Biochemist: The target is a bacterial CRISPR-associated protein, or possibly one domain of it, and the binder is a 64-residue miniprotein.

Target: MNLDWLEGFADPYLKTPFGQGVFLGGIILGMVAKYQVNNDDDIDSAPMFKQIMFGKMQRRDLLRHLSRVPELLRAYDIPYNFYVQQLARKAGDLLLQGSGEMGVDGNFVFSVAFLNASEYFWRIFGRPEEEKLEDEERGE

Starting binder: MVEYIAGNLALQVFIENDKVYLRIVNIATGSYADMNLYDESTKGKSLEEILEEYAKRLESILEA

The predicted pose of the binder on its target:
Amino acid sequence: MNLDWLEGFADPYLKTPFGQGVFLGGIILGMVAKYQVNNDDDIDSAPMFKQIMFGKMQRRDLLRHLSRVPELLRAYDIPYNFYVQQLARKAGDLLLQGSGEMGVDGNFVFSVAFLNASEYFWRIFGRPEEEKLEDEERGE
Amino acid sequence: MVEYIAGNLALQVFIENDKVYLRIVNIATGSYADMNLYDESTKGKSLEEILEEYAKRLESILEA
């Protein structure tokens, strides 16, 4: 799990723990949406996509969605299940660490991460060539 | 409507029902999200000026 690039953001919002939590949350929930529609171009029909109030999300909404990640990962057979659960926990911790808020800045960052989620997801975990990384997901 | 494209994303700024919106589009899939920019920070700015501000932010996010 490679998260070193999170320190490389020039954007002031993404330099904050809260902003990084929002970005990670966007990546995770965006991948949930992709797998809900089996990686097709129908992402607009994903239950996750329909449940998100783009542009109007608050911290509590994002935390609520993140709390459901363990069940969603299992339901849709999303790769790196154990490690994505750890990442969701980290995102939640970052969101609770300070007094940040989403507002316009957070909703922009969330939307960028959500809509471009696979670019960042594979940067974190690596694209499975032989699915060996799924085999390291041991009995959770 | 004005547009900026970087990487797999497009930003569009437009007015609808007397409100200023930012649209973020994934170019490969066509999926998008809209945000109402009702913040005082858009007051007195052209759509091009608003787009330029968000384009800078997008570039700073993609640069990592």

Where do they meet?

Structural biologist: On a largely helical surface of the target, including F108, V112 and L115, bordered by acidic D11 and D105. The binder covers it with several strands and a helix. Every structure and verdict here is computed, not measured in an assay.

Biochemist: What comes of D to E at position 34 with S to D at position 60?

Structural biologist: The binder's D34, on a strand, only grazes target F54 and G55, while its helical S60 rests against target A10 and D11. The pair is expected to enhance affinity and gives us the working design. Both positions keep their neighbors, and D60 even brings a negative charge near target D11, so the contacts don't explain the gain.

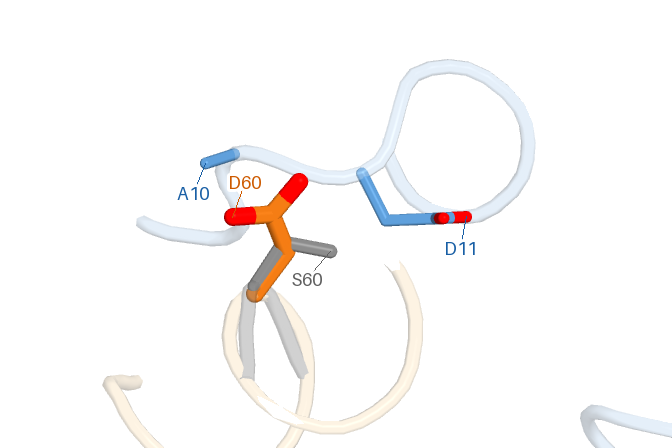
S to D at position 60 beside target A10 and D11, with the old side chain gray, the new one orange and target residues blue. Throughout, dashed lines are the polar contacts of just the one model drawn; the text counts only contacts that most of the models share.

Biochemist: And L to M at position 11 with R to N at position 57?

Structural biologist: Binder L11 brushes target F108. Binder R57 lies against that ring and forms salt bridges with target D11 and D105. Predicted affinity is far lower, and the binder cannot be placed reliably. Asparagine lacks the charge and reach to bridge those acids, a likely cause, though the methionine may contribute.

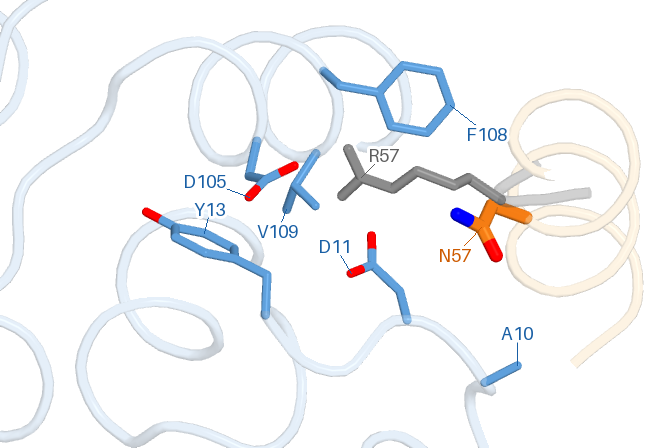
R to N at position 57, with target residues including D11, D105 and F108.

Biochemist: What about A to K at position 10?

Structural biologist: The binder's A10 is a strand residue with no consistent target partner. The change is predicted to be harmless but brings no gain, so it isn't kept. Lysine finds no partner either, presumably why it matters so little.

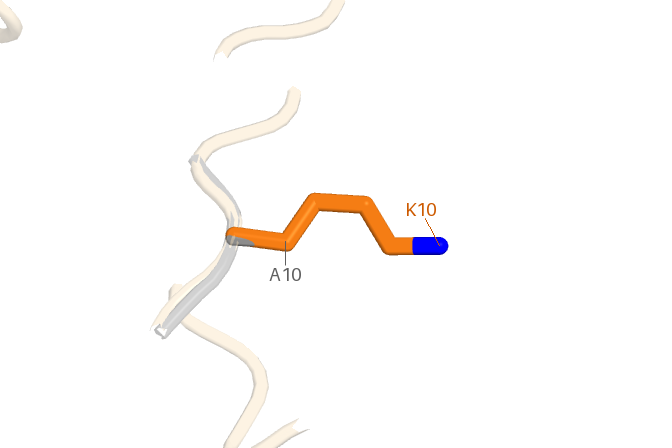
A to K at position 10, with no target residue near enough to draw.

Biochemist: How does I to L at position 24 fare?

Structural biologist: From its strand, binder I24 touches target F108 and L115. This design comes out behind in the prediction. Leucine keeps F108 but trades L115 for S111 and V112. The two side chains are equally large and similarly greasy, so the position of the branch probably matters.

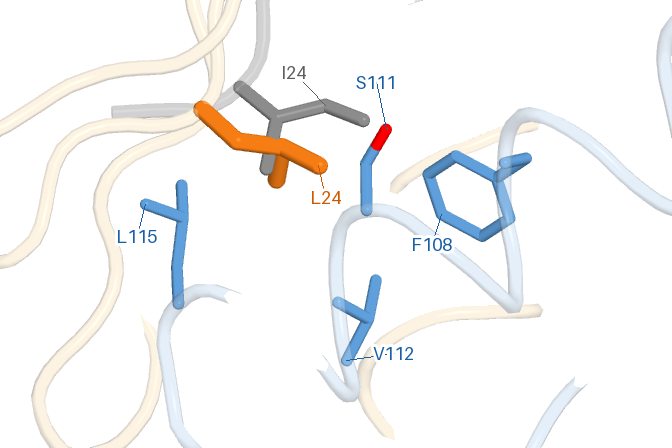
I to L at position 24, with target F108, S111, V112 and L115.

Biochemist: Take L to H at position 58 with I to P at position 61.

Structural biologist: Both sit in the binder's helix, L58 against target V112 and I61 against a hydrophobic patch including target L14 and F23. This is expected to be a much weaker binder, and its placement is uncertain. Proline tends to break helices and histidine is polar for such a surface, so either could be responsible.

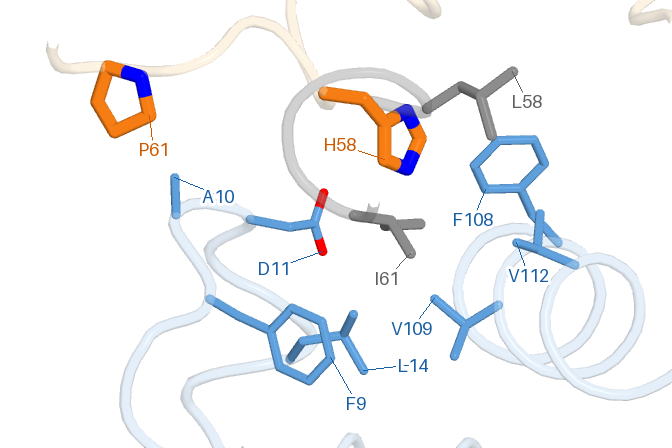
L to H at position 58 and I to P at position 61, overlaid on the earlier pose, with target residues including L14, F108 and V112.

Biochemist: What of T to N at position 29 with N to E at position 36?

Structural biologist: Binder T29, in a loop, touches target D41, and binder N36 skims target V104. The pair is predicted to be helpful and joins the working design. N29 now meets target D40, while E36 still only skims V104. Elsewhere, binder S31 gains target F49 and binder D39 gains V104. Slightly better seating may explain it, but neither change can be credited alone.

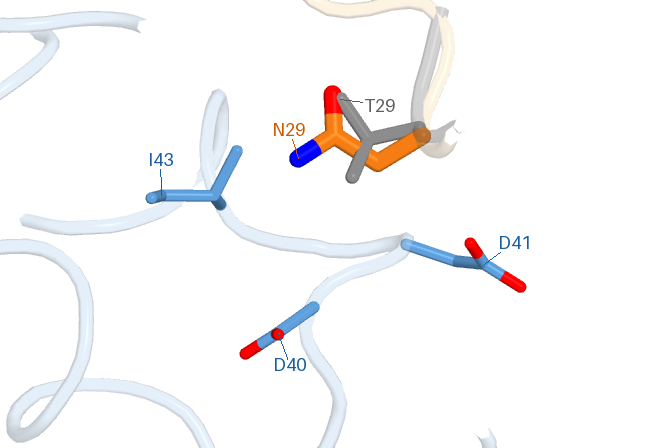
T to N at position 29, near target D40, D41 and I43.

Biochemist: Suppose we have E to D at position 36 and L to R at position 58.

Structural biologist: Binder E36 has that light touch on target V104, and L58 covers target V112. Together the changes are expected to reduce affinity sharply. The binder shifts, and neither new residue holds a contact. A long, charged arginine probably suits the valine surface poorly, although the shorter acid could play a part.

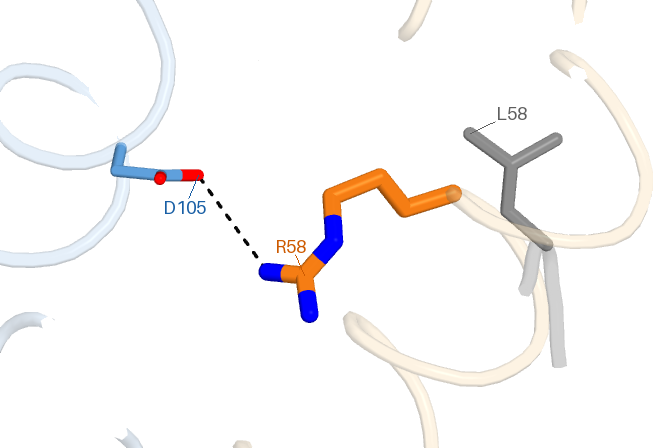
L to R at position 58, with the old binder overlaid on the new pose and target D105 drawn.

Biochemist: And I to L at position 24, now with D to S at position 60?

Structural biologist: Binder I24 spans target F108 and L115, and D60 sits against target A10 and D11. The design comes out far behind in the prediction. Leucine loses F108 this time, and serine only grazes target F9 and D11. The drop exceeds that for leucine alone, hinting that D60 is useful, but the working design has changed in between.

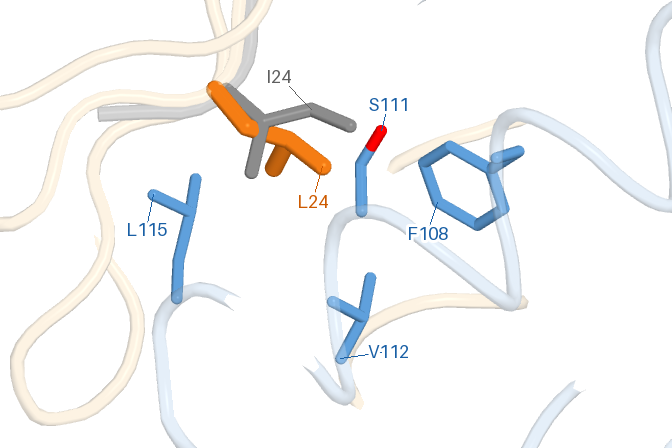
I to L at position 24, among target F108, S111, V112 and L115.

Biochemist: What happens with N to E at position 8 and I to Y at position 24?

Structural biologist: Binder N8, in a loop, lightly touches target N116, while I24 has its two hydrophobic partners. Predicted affinity is much lower. E8 has no lasting contact, and Y24 meets target S111, V112 and L115 but misses F108. Binder N26 also loses its hydrogen bond to the backbone of target L115. The bulky ring may disturb the strand's fit, though its effect isn't isolated.

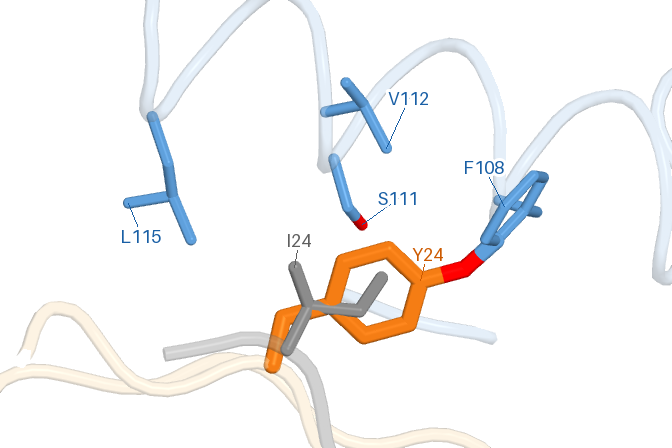
I to Y at position 24, with target F108, S111, V112 and L115.

Biochemist: How about Y to K at position 54?

Structural biologist: The binder's Y54 leans from the helix onto target F108. The change is predicted to be harmful. Lysine makes only glancing contact with target V104 and F108, probably because a thin, charged chain cannot replace a broad aromatic face.

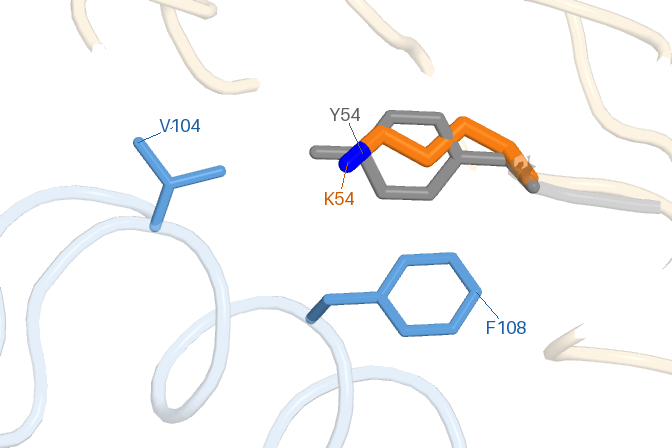
Y to K at position 54, beside target V104 and F108.

Biochemist: Consider S to Y at position 31 with D to K at position 60.

Structural biologist: Binder S31 touches target F49 from a strand, and D60 adjoins target A10 and D11. This is expected to be a weaker binder. Y31 meets target D42 and I43 instead, hydrogen bonding to the I43 backbone. K60 keeps the same neighbors but forms no salt bridge with D11, so an apparently attractive charge swap may offer little. The contacts don't settle which change costs more.

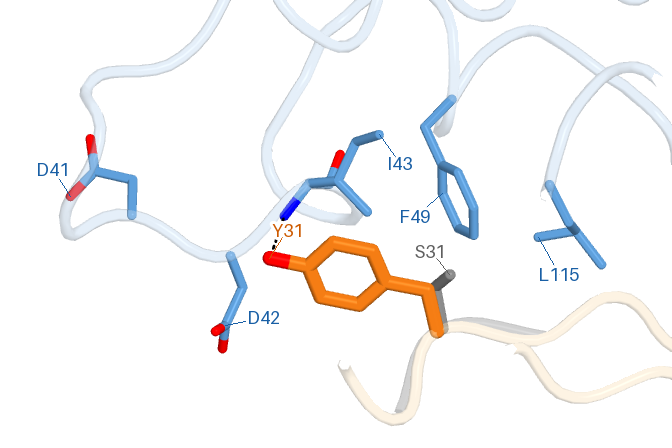
S to Y at position 31, with target residues including D42, I43 and F49.

Biochemist: And R to H at position 57 with D to Y at position 60?

Structural biologist: Binder R57 bridges target D11 and D105 and touches F108, with D60 nearby against target A10 and D11. The pair is expected to reduce affinity greatly. Histidine keeps F108 and hydrogen bonds to D11, but both salt bridges vanish, while Y60 retains the old neighbors. Losing the charge pairs is the likeliest reason, though tyrosine may share the blame.

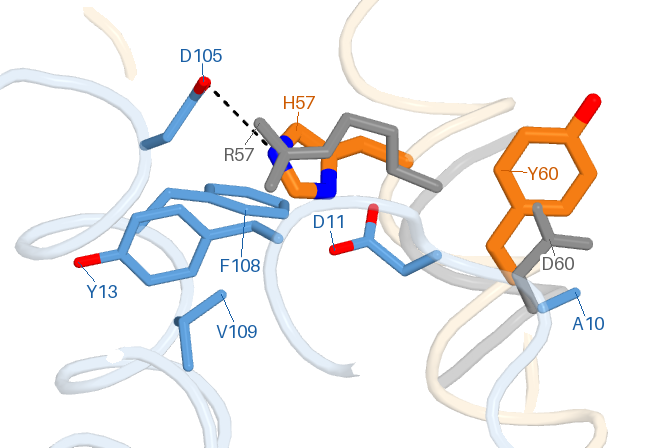
R to H at position 57 and D to Y at position 60, with target residues including A10, D11, D105 and F108.

Biochemist: What does I to M at position 61 do?

Structural biologist: In the working design, binder I61 contacts target L14 and F23. Methionine comes out ahead in the prediction and is carried forward. It keeps both partners and adds target V109 and V112, while its backbone hydrogen bonds to target Y120. A longer, flexible hydrophobic chain seems to fill this patch more fully.

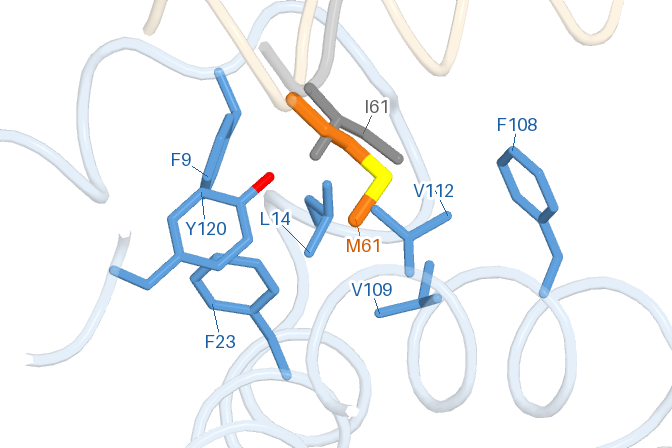
I to M at position 61, with target residues including L14, F23, V109, V112 and Y120.

Biochemist: What about L to R at position 9 with A to L at position 64?

Structural biologist: Binder L9 rests on target N116. The terminal A64 touches target F9, and its backbone hydrogen bonds to target R123. Predicted affinity is far lower. The binder moves, with R9 forming a salt bridge to target D44 and touching I43, F49 and L115. L64 loses its hold, and binder I24 leaves target F108 and V112. The new charge pair apparently cannot repay the displaced packing.

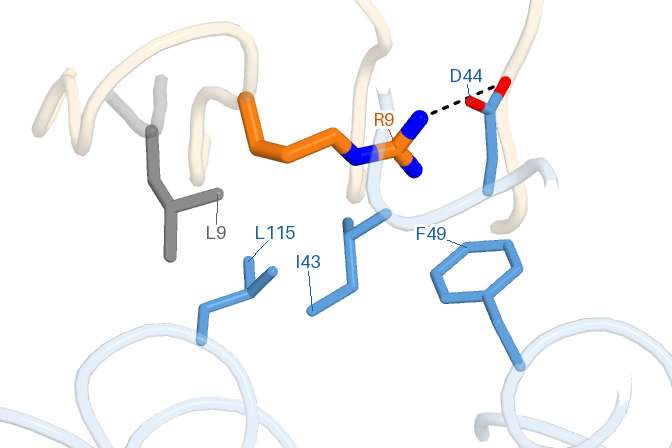
L to R at position 9, with the old binder overlaid on the new pose, near target I43, D44, F49 and L115.

Biochemist: And L to A at position 62?

Structural biologist: Binder L62, in the helix, just brushes target N116, Y120 and R123. The change is predicted to be harmful. Alanine still brushes Y120 and R123, so the contacts explain little. Leucine might help support the binder's own helix.

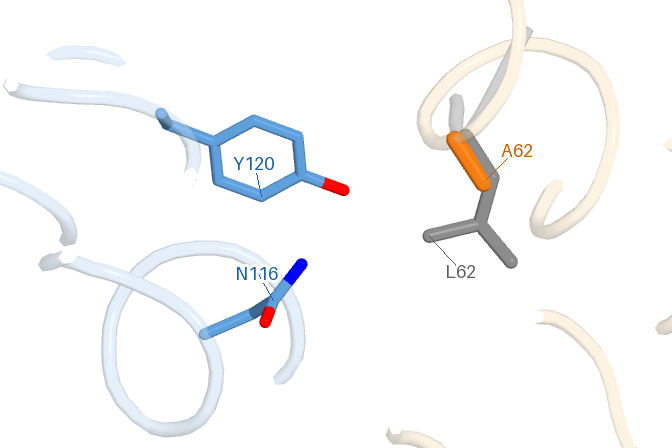
L to A at position 62, near target N116 and Y120.

Biochemist: How do Y to H at position 38 and L to D at position 58 fare?

Structural biologist: Binder Y38 reaches target V104 from a loop, and L58 lies on target V112. This is expected to be a weaker binder. H38 makes no stable contact, and D58 only grazes target F108 and V112. Both changes remove cover from a valine, so both plausibly contribute.

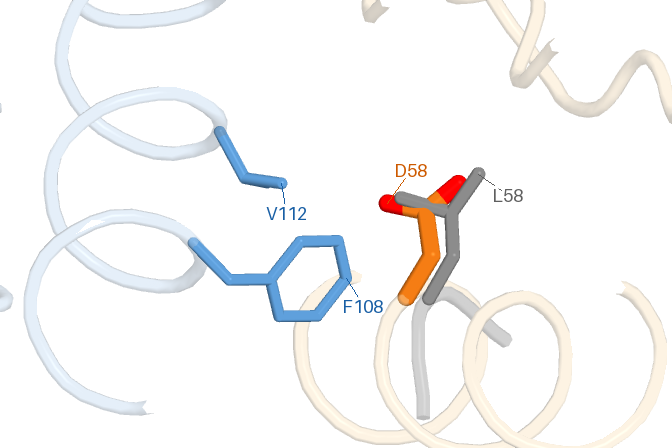
L to D at position 58, beside target F108 and V112.

Biochemist: Which design is best overall?

Structural biologist: The one carrying N29, E34, E36, D60 and M61. It is expected to be a much stronger binder than the starting design, and its interface is modelled with confidence.

Its sequence: MVEYIAGNLALQVFIENDKVYLRIVNIANGSYAEMELYDESTKGKSLEEILEEYAKRLEDMLEA

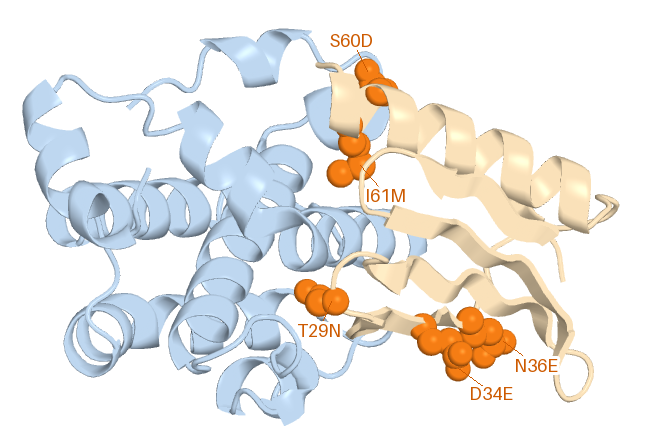
The whole final complex, with the target pale blue, the binder pale orange and side chains that differ from the start as orange spheres.

Biochemist: So what does this target want from a binder?

Structural biologist: The predictions favor well-fitted hydrophobic cover around target F108, V112 and L115. On the binder, that means isoleucine at 24 and tyrosine at 54, with L22 and M35 also meeting F108, and methionine at 61 reaching target L14, F23 and V109. Leucine is preferred to alanine at 62. With less certainty, because the evidence comes from paired changes, they favor arginine at 57 to bridge target D11 and D105, leucine at 58 over target V112, and aspartate at 60 despite the neighboring acid.

They argue against leucine or tyrosine at 24, lysine at 54, polar or charged residues at 58, proline at 61, and new contacts that come at the price of the central hydrophobic fit.